A minibinder against an archaeal HxlR-type protein

The starting design was a helical minibinder of 77 residues, set against an HTH hxlR-type domain-containing protein from unclassified Theionarchaea. Nothing described here was made or assayed; all structures and effects on binding were computed.

Target sequence: MEDTQEKEPLKILFSKGTKEMLAFTVEKGAVRHKDLLQFGNPHLVNGRLQYLYSHGLLQHHFVKDDARREWYEPTEKGRKVLTCMLYLEEVVVRDFAGPCHVLAGDR

Starting binder sequence: SSSSSRSVRRAAEAFERLANLMPDPEESGRAMYEELKSEEMAERLREAGMTEENIRRKHRMMELVYEEYLRRRRRRQ

Structure prediction before any mutation:
Amino acid sequence: MEDTQEKEPLKILFSKGTKEMLAFTVEKGAVRHKDLLQFGNPHLVNGRLQYLYSHGLLQHHFVKDDARREWYEPTEKGRKVLTCMLYLEEVVVRDFAGPCHVLAGDR
Amino acid sequence: SSSSSRSVRRAAEAFERLANLMPDPEESGRAMYEELKSEEMAERLREAGMTEENIRRKHRMMELVYEEYLRRRRRRQ
């Protein structure tokens, strides 16, 4: 019942910050919560992280030794999702911009 | 116009792969389409320097992509 009314899970995937956080995590291989605050306030970042790890795009880790240390790593699914998102955006955006006009002189 | 058809097919494949990663691929595809055409996404494109005309072209491209995605999904049944 909830799935028909709740478009939020997929809306979050394309919402501001999500792609950037996922891409950054894939680039770095492992990130901490504080490393992601460049993409939004703590409330936004927490929500995006919850979405990403609950859907299997990131893997959540923590170590009891420090009690405060936790980090995130990308999953194989997360890498595939990122690749598809980037491909979709590049194909659609590039087509609109690429053949715009060569007569504009580009300079 | 017709020069866009290979881009449409490729984008529809990416769209389909994203939708299939979710529990309800058909609903997920519709939600993604609505989000990619949303005013929020349009605002992001303006921040990236796109003109209103280019945004309208992107929306027309997304319509073609979604139609191709639906066509592919129906043929799998």
């Amino acid at each position: 019942m909830e799935d028909t009314q709740e478009k939020e899970p997929l809306k979050i995937l394309f919402s501001k910050g999500t792609k950037e956080m996922l891409a950054f995590t894939v680039e770095k291989g492992a990130v901490r919560h504080k490393d992601l605050l460049q993409f939004g306030n703590p409330h936004l970042v927490n929500g995006r992280l919850q979405y990403l790890y609950s859907h299997g795009l990131l893997q959540h880790h923590f170590v009891k030794d420090d009690a405060r240390r936790e980090w995130y790593e990308p999953t194989e699914k997360g890498r595939k999702v990122l690749t598809c998102m980037l491909y979709l955006e590049e194909v659609v955006v590039r087509d609109f911009a690429g053949p715009c006009h060569v007569l504009a002189g580009d300079r | 116009s017709s020069s866009s058809s290979r881009s449409v097919r490729r984008a529809a494949e990416a769209f389909e792969r994203l939708a299939n990663l979710m529990p309800d691929p058909e609903e997920s595809g519709r939600a993604m389409y609505e989000e990619l055409k949303s005013e929020e996404m349009a605002e992001r494109l303006r921040e990236a320097g796109m003109t209103e005309e280019n945004i309208r072209r992107k929306h027309r491209m997304m319509e073609l992509v979604y139609e191709e995605y639906l066509r592919r999904r129906r043929r799998r049944q």

The binder's first helix lay along the target helix bearing Val81, Cys84, Met85, Tyr87 and Val91. Its second covered the target's Leu10 and Phe14, its third reached the Phe14 backbone, and its fourth rested on Val92. Each design below was made from the best so far, called the baseline. Replaced residues belong to the binder, and the residues they touch belong to the target.

1. Serine 28 to alanine was paired with arginine 44 to serine. Ser28 had rested on Leu10, and Arg44 had hydrogen-bonded to the Phe14 backbone. With these replacements in place, the binder was predicted to bind worse, and the baseline stood. No reliable placement emerged. Serine may have been too short to reach that backbone.

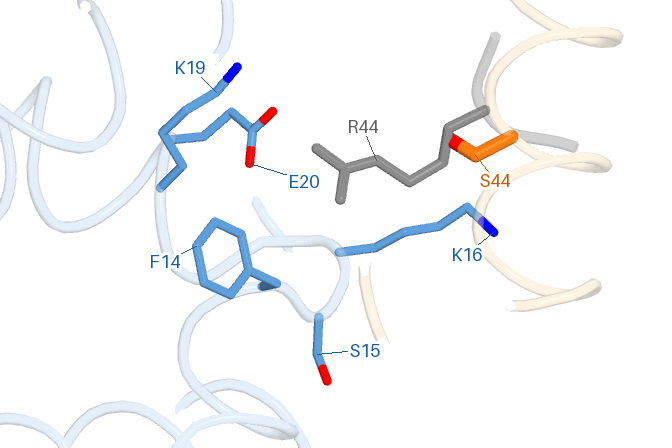
Arginine 44 to serine near the target's Phe14, Ser15 and Lys16, with the old side chain gray, the new one orange and target residues blue. The close-ups each come from a single predicted structure, whose polar contacts are dashed; a bond that most other predictions lack is treated as absent in the text.

2. This design combined phenylalanine 15 to tyrosine, leucine 18 to phenylalanine, alanine 31 to tryptophan and methionine 61 to lysine. Phe15 had grazed Leu88, while Leu18 had sat against Val81, Cys84 and Met85, Ala31 against Lys7 and Leu10, and Met61 against Val92. The call was that predicted binding went down, so none was kept. The complex was left uncertain. Added bulk, or a charge beside nonpolar Val92, could have been responsible.

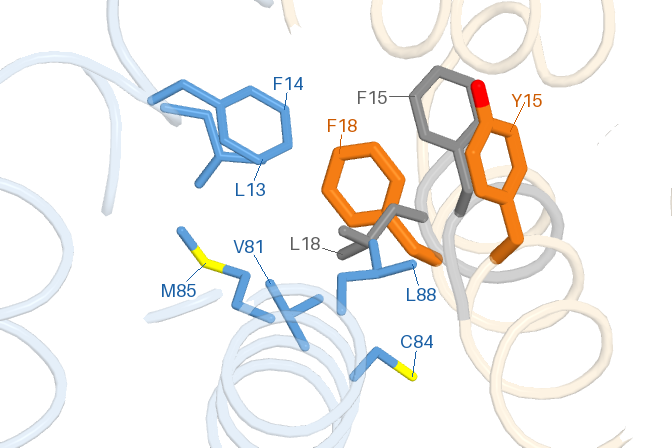
Leucine 18 to phenylalanine and phenylalanine 15 to tyrosine, with the target's Val81, Cys84, Met85 and Leu88.

3. Arginine 44 to glutamine accompanied lysine 58 to serine. Arg44 had bonded to the Phe14 backbone, and Lys58 had leaned on Val92. Judged against the baseline, the modelled hold was firmer, and both were carried forward. Gln44 kept the hydrogen bond and also touched Lys16, which gained a salt bridge from the binder's Glu47. Ser58 bonded to the Val92 backbone. A neutral amide probably suited the neighbourhood of Lys16 better than a positive charge, though the two replacements were not separated.

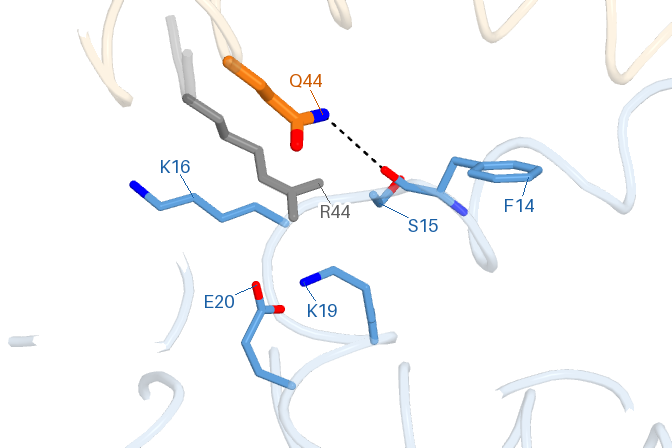
Arginine 44 to glutamine beside the target's Phe14, Ser15 and Lys16.

4. Arginine 10 to tyrosine came with glutamine 44 to aspartate. Arg10 had lain on Tyr87, and Gln44 had engaged Phe14 and Lys16. Once these were made, the binder was expected to grip far more loosely, and both were dropped. No dependable arrangement was found. Aspartate is short, and unlike arginine or glutamine it cannot normally donate a side-chain hydrogen bond, which may have mattered.

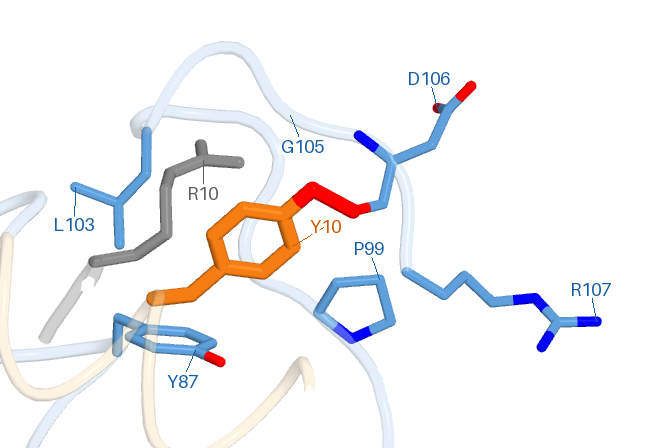
Arginine 10 to tyrosine near the target's Tyr87, Pro99 and Leu103.

5. Alanine 31 to glutamine was joined by asparagine 54 to glutamine. Ala31 by now had no steady partner, and Asn54 only brushed Phe96. With both in place, the binder was predicted to bind better, and this became the baseline. Gln31 reached Leu10, while Gln54 still only brushed Phe96. The added cover on Leu10 was a plausible, if unisolated, cause.

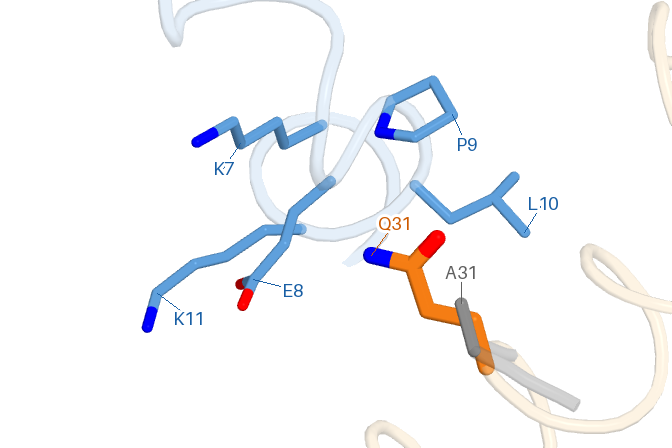
Alanine 31 to glutamine beside the target's Glu8, Pro9 and Leu10.

6. Arginine 17 to phenylalanine was tried with methionine 61 to tryptophan. Arg17 had skimmed Cys84, and Met61 had covered Val91 and Val92. The call was that predicted binding fell steeply, and the baseline stayed. Phe17 met Lys80, Val81 and Cys84, but Trp61 left the valines for Gly98 and Pro99. Hydrogen bonds to Lys77 and Val92 disappeared, as did the contact of the binder's Arg57 with Phe96. The large rings may have disturbed the surrounding fit.

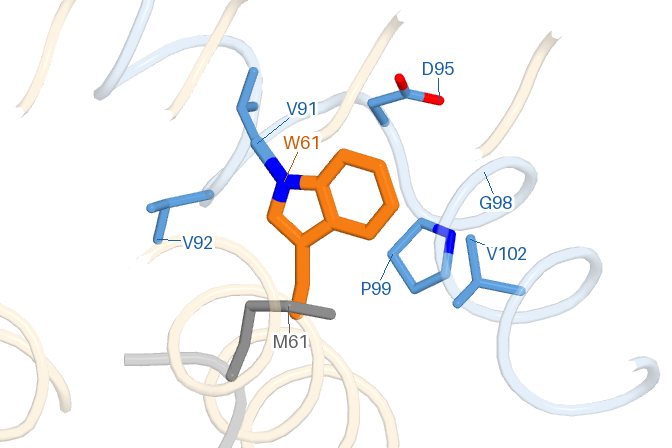
Methionine 61 to tryptophan with the target's Val91, Val92, Gly98 and Pro99.

7. The replacements were phenylalanine 15 to isoleucine, methionine 22 to valine, glutamine 31 to arginine and methionine 50 to isoleucine. Phe15 had touched Leu88, Met22 and Gln31 had shared Leu10, and Met50 had touched Val93. Against the baseline, the computed hold was much looser, and all were discarded. The binder could not be placed with confidence. Shorter, branched side chains may have failed to reach their nonpolar partners.

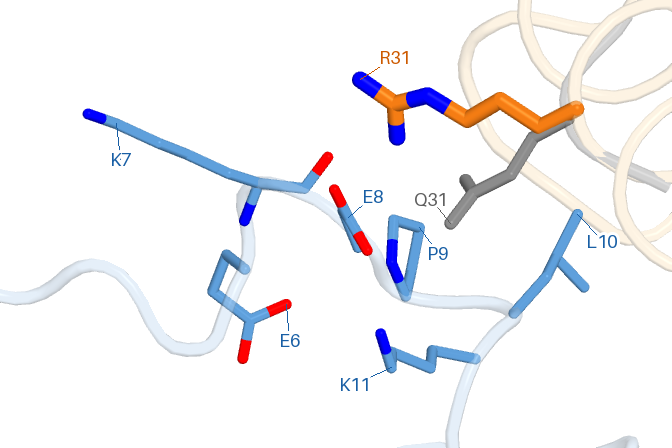
Glutamine 31 to arginine, laid onto the earlier design's pose, near the target's Glu8, Leu10 and Lys11.

8. This design brought together arginine 10 to glutamate, methionine 22 to phenylalanine, glutamate 34 to lysine and methionine 50 to tryptophan. Arg10 had lain on and hydrogen-bonded to Tyr87, Met22 had touched Leu10, and Met50 Val93; Glu34 had no regular partner. Once these were made, the binder was predicted to grip more tightly, and all were kept. Glu10 preserved the Tyr87 contacts, and Lys34 just reached Glu8. Phe22 spread over Leu10, Leu13, His55 and Val81, and Trp50 over Val93 and Ala97. The binder's Ser7 gained a hydrogen bond to Asp95, although some contacts elsewhere lapsed. Broader aromatic cover of nonpolar surface probably helped, but no single replacement could be credited.

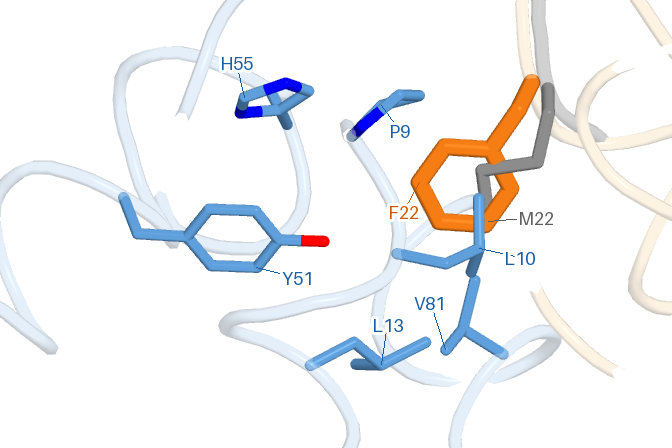
Methionine 22 to phenylalanine among the target's Leu10, Leu13, His55 and Val81.

9. Leucine 18 to asparagine, methionine 32 to arginine, methionine 41 to leucine and glycine 49 to alanine came together. Leu18 had sat on Val81, Cys84 and Met85, Met32 on Leu10 and Phe14, and Met41 on Phe14; Gly49 had no lasting contact. With these in place, the binder was predicted to bind far worse, and the baseline remained. No trustworthy complex resulted. Burying an amide and a charge against nonpolar surface was the likely cost.

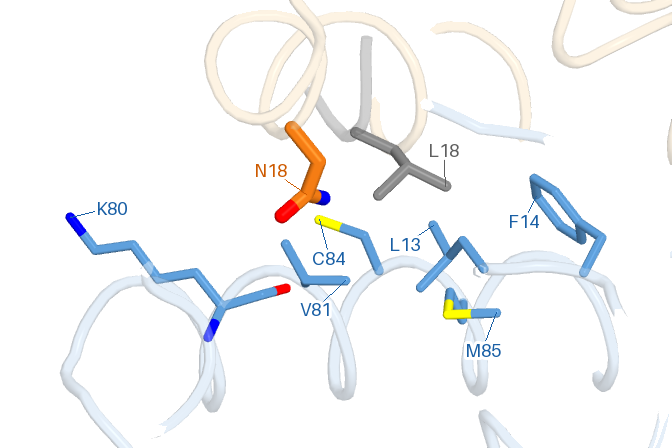
Leucine 18 to asparagine, laid onto the earlier design's pose, facing the target's Val81, Cys84 and Met85.

10. Serine 7 to lysine was paired with leucine 18 to tryptophan. Ser7 had bonded to Asp95, and Leu18 had occupied the patch of Val81, Cys84 and Met85. The call was that predicted binding went down, and neither was retained. Lys7 lay on Phe96 instead, while Trp18 additionally reached Leu10, Leu13, Phe14 and Leu88. The binder shifted, losing hydrogen bonds to Tyr87 and Lys77. Despite its wider contact, the indole may have been too large for the original seating.

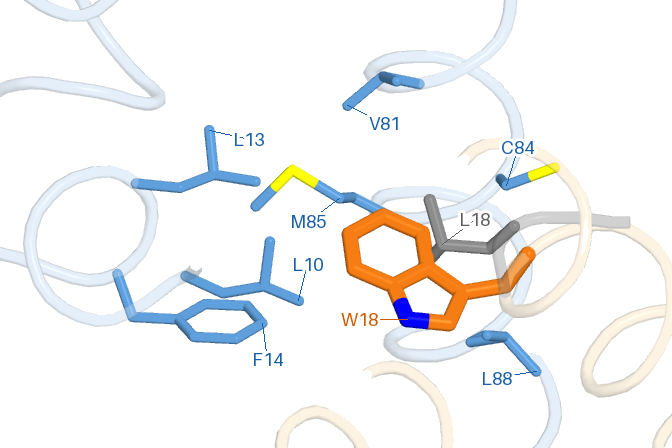
Leucine 18 to tryptophan among the target's Leu13, Phe14, Val81, Met85 and Leu88.

11. Methionine 32 to isoleucine accompanied glutamate 40 to aspartate. Met32 had covered Leu10 and Phe14, and Glu40 then lacked a steady partner. Judged against the baseline, the modelled hold was neither firmer nor looser, and the pair was not adopted. Ile32 kept both partners, and Asp40 only grazed Phe14, Ser15 and Lys16. These conservative exchanges apparently altered little.

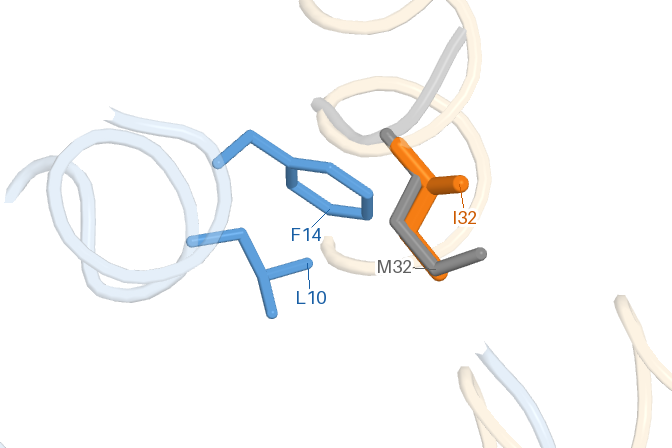
Methionine 32 to isoleucine against the target's Leu10 and Phe14.

12. The replacements were leucine 21 to phenylalanine, glutamine 31 to arginine, methionine 32 to leucine and tryptophan 50 to proline. Leu21 had touched Lys80 and Val81, with a backbone hydrogen bond to Lys77. Gln31 had met Glu8 and Leu10, Met32 had met Leu10 and Phe14, and Trp50 had covered Val93 and Ala97. Once these were made, the expected grip was far looser, and none was kept. Phe21 touched Lys77 and Val81 without the hydrogen bond, Arg31 left Leu10 for a salt bridge with Glu8, and Leu32 kept its partners. Pro50 reached only Phe96, and the binder's Ser7 lost Asp95. The new bridge seemingly could not repay the lost cover and hydrogen bonds.

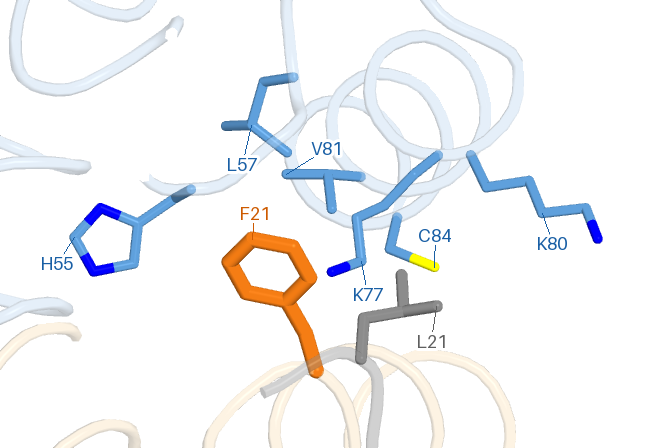
Leucine 21 to phenylalanine near the target's Lys77, Lys80 and Val81.

13. This design combined serine 3 to proline, methionine 32 to isoleucine, tyrosine 69 to phenylalanine and arginine 75 to alanine. Only Met32 had steady partners, Leu10 and Phe14. With these in place, the binder was predicted to bind better, and all entered the baseline. Ile32 kept those partners, Pro3 brushed Asp95, and Phe69 and Ala75 made no lasting contact. Asp95 gained a backbone hydrogen bond from the binder's Ser4 and a salt bridge from its Arg57, and Trp50 reached Val92, though Glu10 lost its bond to Tyr87. Since Ile32 had also appeared in the neutral design 11, the benefit may have been indirect; the replaced residues' own contacts did not explain it.

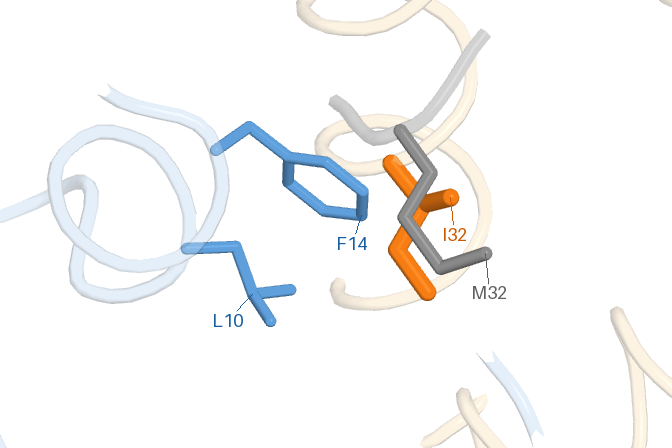
Methionine 32 to isoleucine beside the target's Leu10 and Phe14.

14. Serine 7 to aspartate came with phenylalanine 22 to methionine, serine 28 to threonine and leucine 36 to tyrosine. Ser7 had bonded to Asp95, Phe22 had spanned Leu10, Leu13 and Val81, Ser28 had skimmed Leu10, and Leu36 had touched Phe14. The call was that predicted binding dropped sharply, and the baseline held. Asp7 formed a salt bridge with Arg94 but lay close to Asp95, which lost its bonds to the binder's Ser4 and Arg57. Met22 reached only Leu10. Charge repulsion and reduced cover probably outweighed the contacts that Thr28 made with Leu10 and Tyr36 added with Leu88.

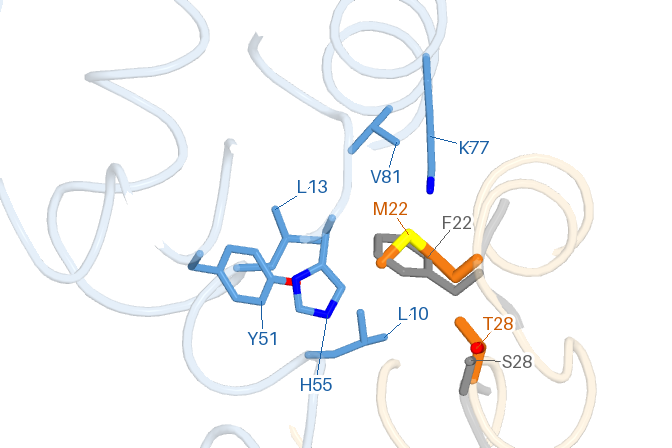
Phenylalanine 22 to methionine and serine 28 to threonine, with the target's Leu10, Leu13 and Val81.

15. Glutamate 35 to alanine was paired with leucine 36 to asparagine. Both old residues had touched Phe14, and Glu35 had also met Lys11 while lying near the like-charged Glu8. Against the baseline, the computed hold was about the same, and the pair was left out. Both new residues still touched Phe14. Relief of the repulsion may have offset the lost Lys11 contact.

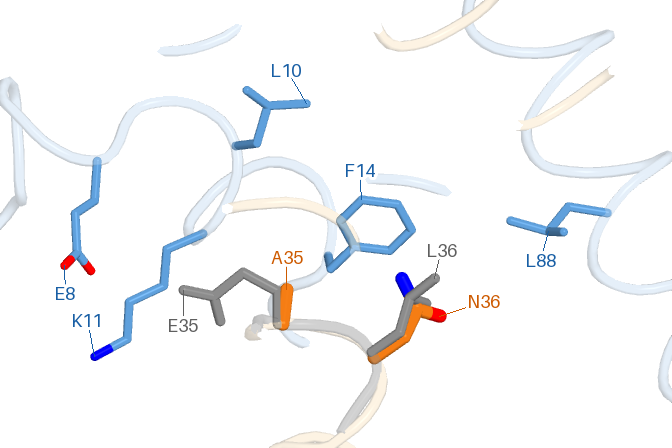
Glutamate 35 to alanine and leucine 36 to asparagine, near the target's Glu8, Lys11 and Phe14.

16. The replacements were serine 28 to histidine, isoleucine 32 to proline, lysine 34 to tyrosine and glutamine 54 to leucine. Ser28 had grazed Leu10, Ile32 had covered Leu10 and Phe14, Lys34 had formed a salt bridge with Glu8, and Gln54 had rested on Phe96. Once these were made, the binder was predicted to grip far more loosely, and all were rejected. Its position could not be resolved. Proline may have broken the second helix, and tyrosine could not sustain a salt bridge.

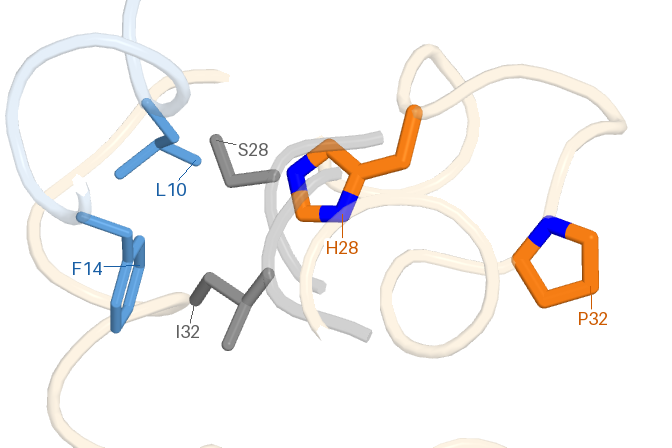
Serine 28 to histidine and isoleucine 32 to proline, laid onto the earlier design's pose, by the target's Leu10 and Phe14.

The best was design 13, which also carried the replacements of designs 3, 5 and 8. It was predicted to bind far better than the start, with a confidently modelled interface.

Final binder sequence: SSPSSRSVREAAEAFERLANLFPDPEESGRQIYKELKSEEMAEQLREAGWTEEQIRRSHRMMELVYEEFLRRRRARQ

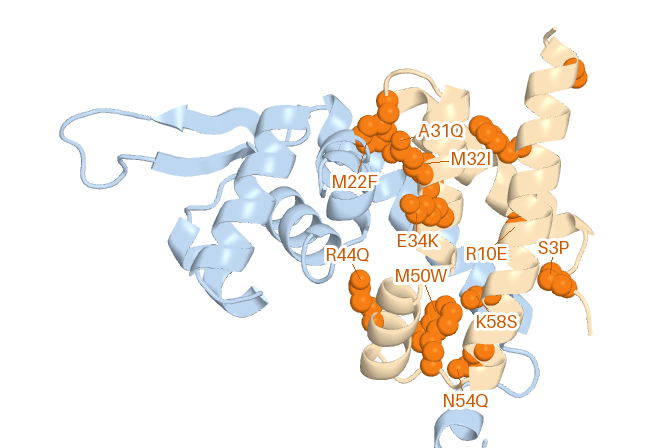
The whole final complex, with the target pale blue, the binder pale orange and side chains that differ from the start as orange spheres.

The predictions favored a nonpolar core of well-matched size, though replacements always came in groups and individual preferences remained inferences. On the binder, that meant leucines at 18 and 21 against the target's Val81 region, phenylalanine at 22 across Leu10, Leu13 and Val81, and isoleucine or methionine at 32 on Leu10 and Phe14. Tryptophan at 50 and methionine at 61 covered the surface around Val92.

At the rim, the predictions favored glutamine at binder position 31 against Leu10 and at 44 to bond to the Phe14 backbone. The binder's Ser4, Ser7 and Arg57 surrounded the target's Asp95, and its Glu10, Lys34, Glu40 and Glu47 paired with Arg94, Glu8, Lys11 and Lys16, respectively. Positions 35 and 36 tolerated smaller residues. The predictions disfavored designs with aromatic or polar residues at 18, tryptophan or lysine at 61, short side chains at 44, a charge at 7, and arginine or proline at 32.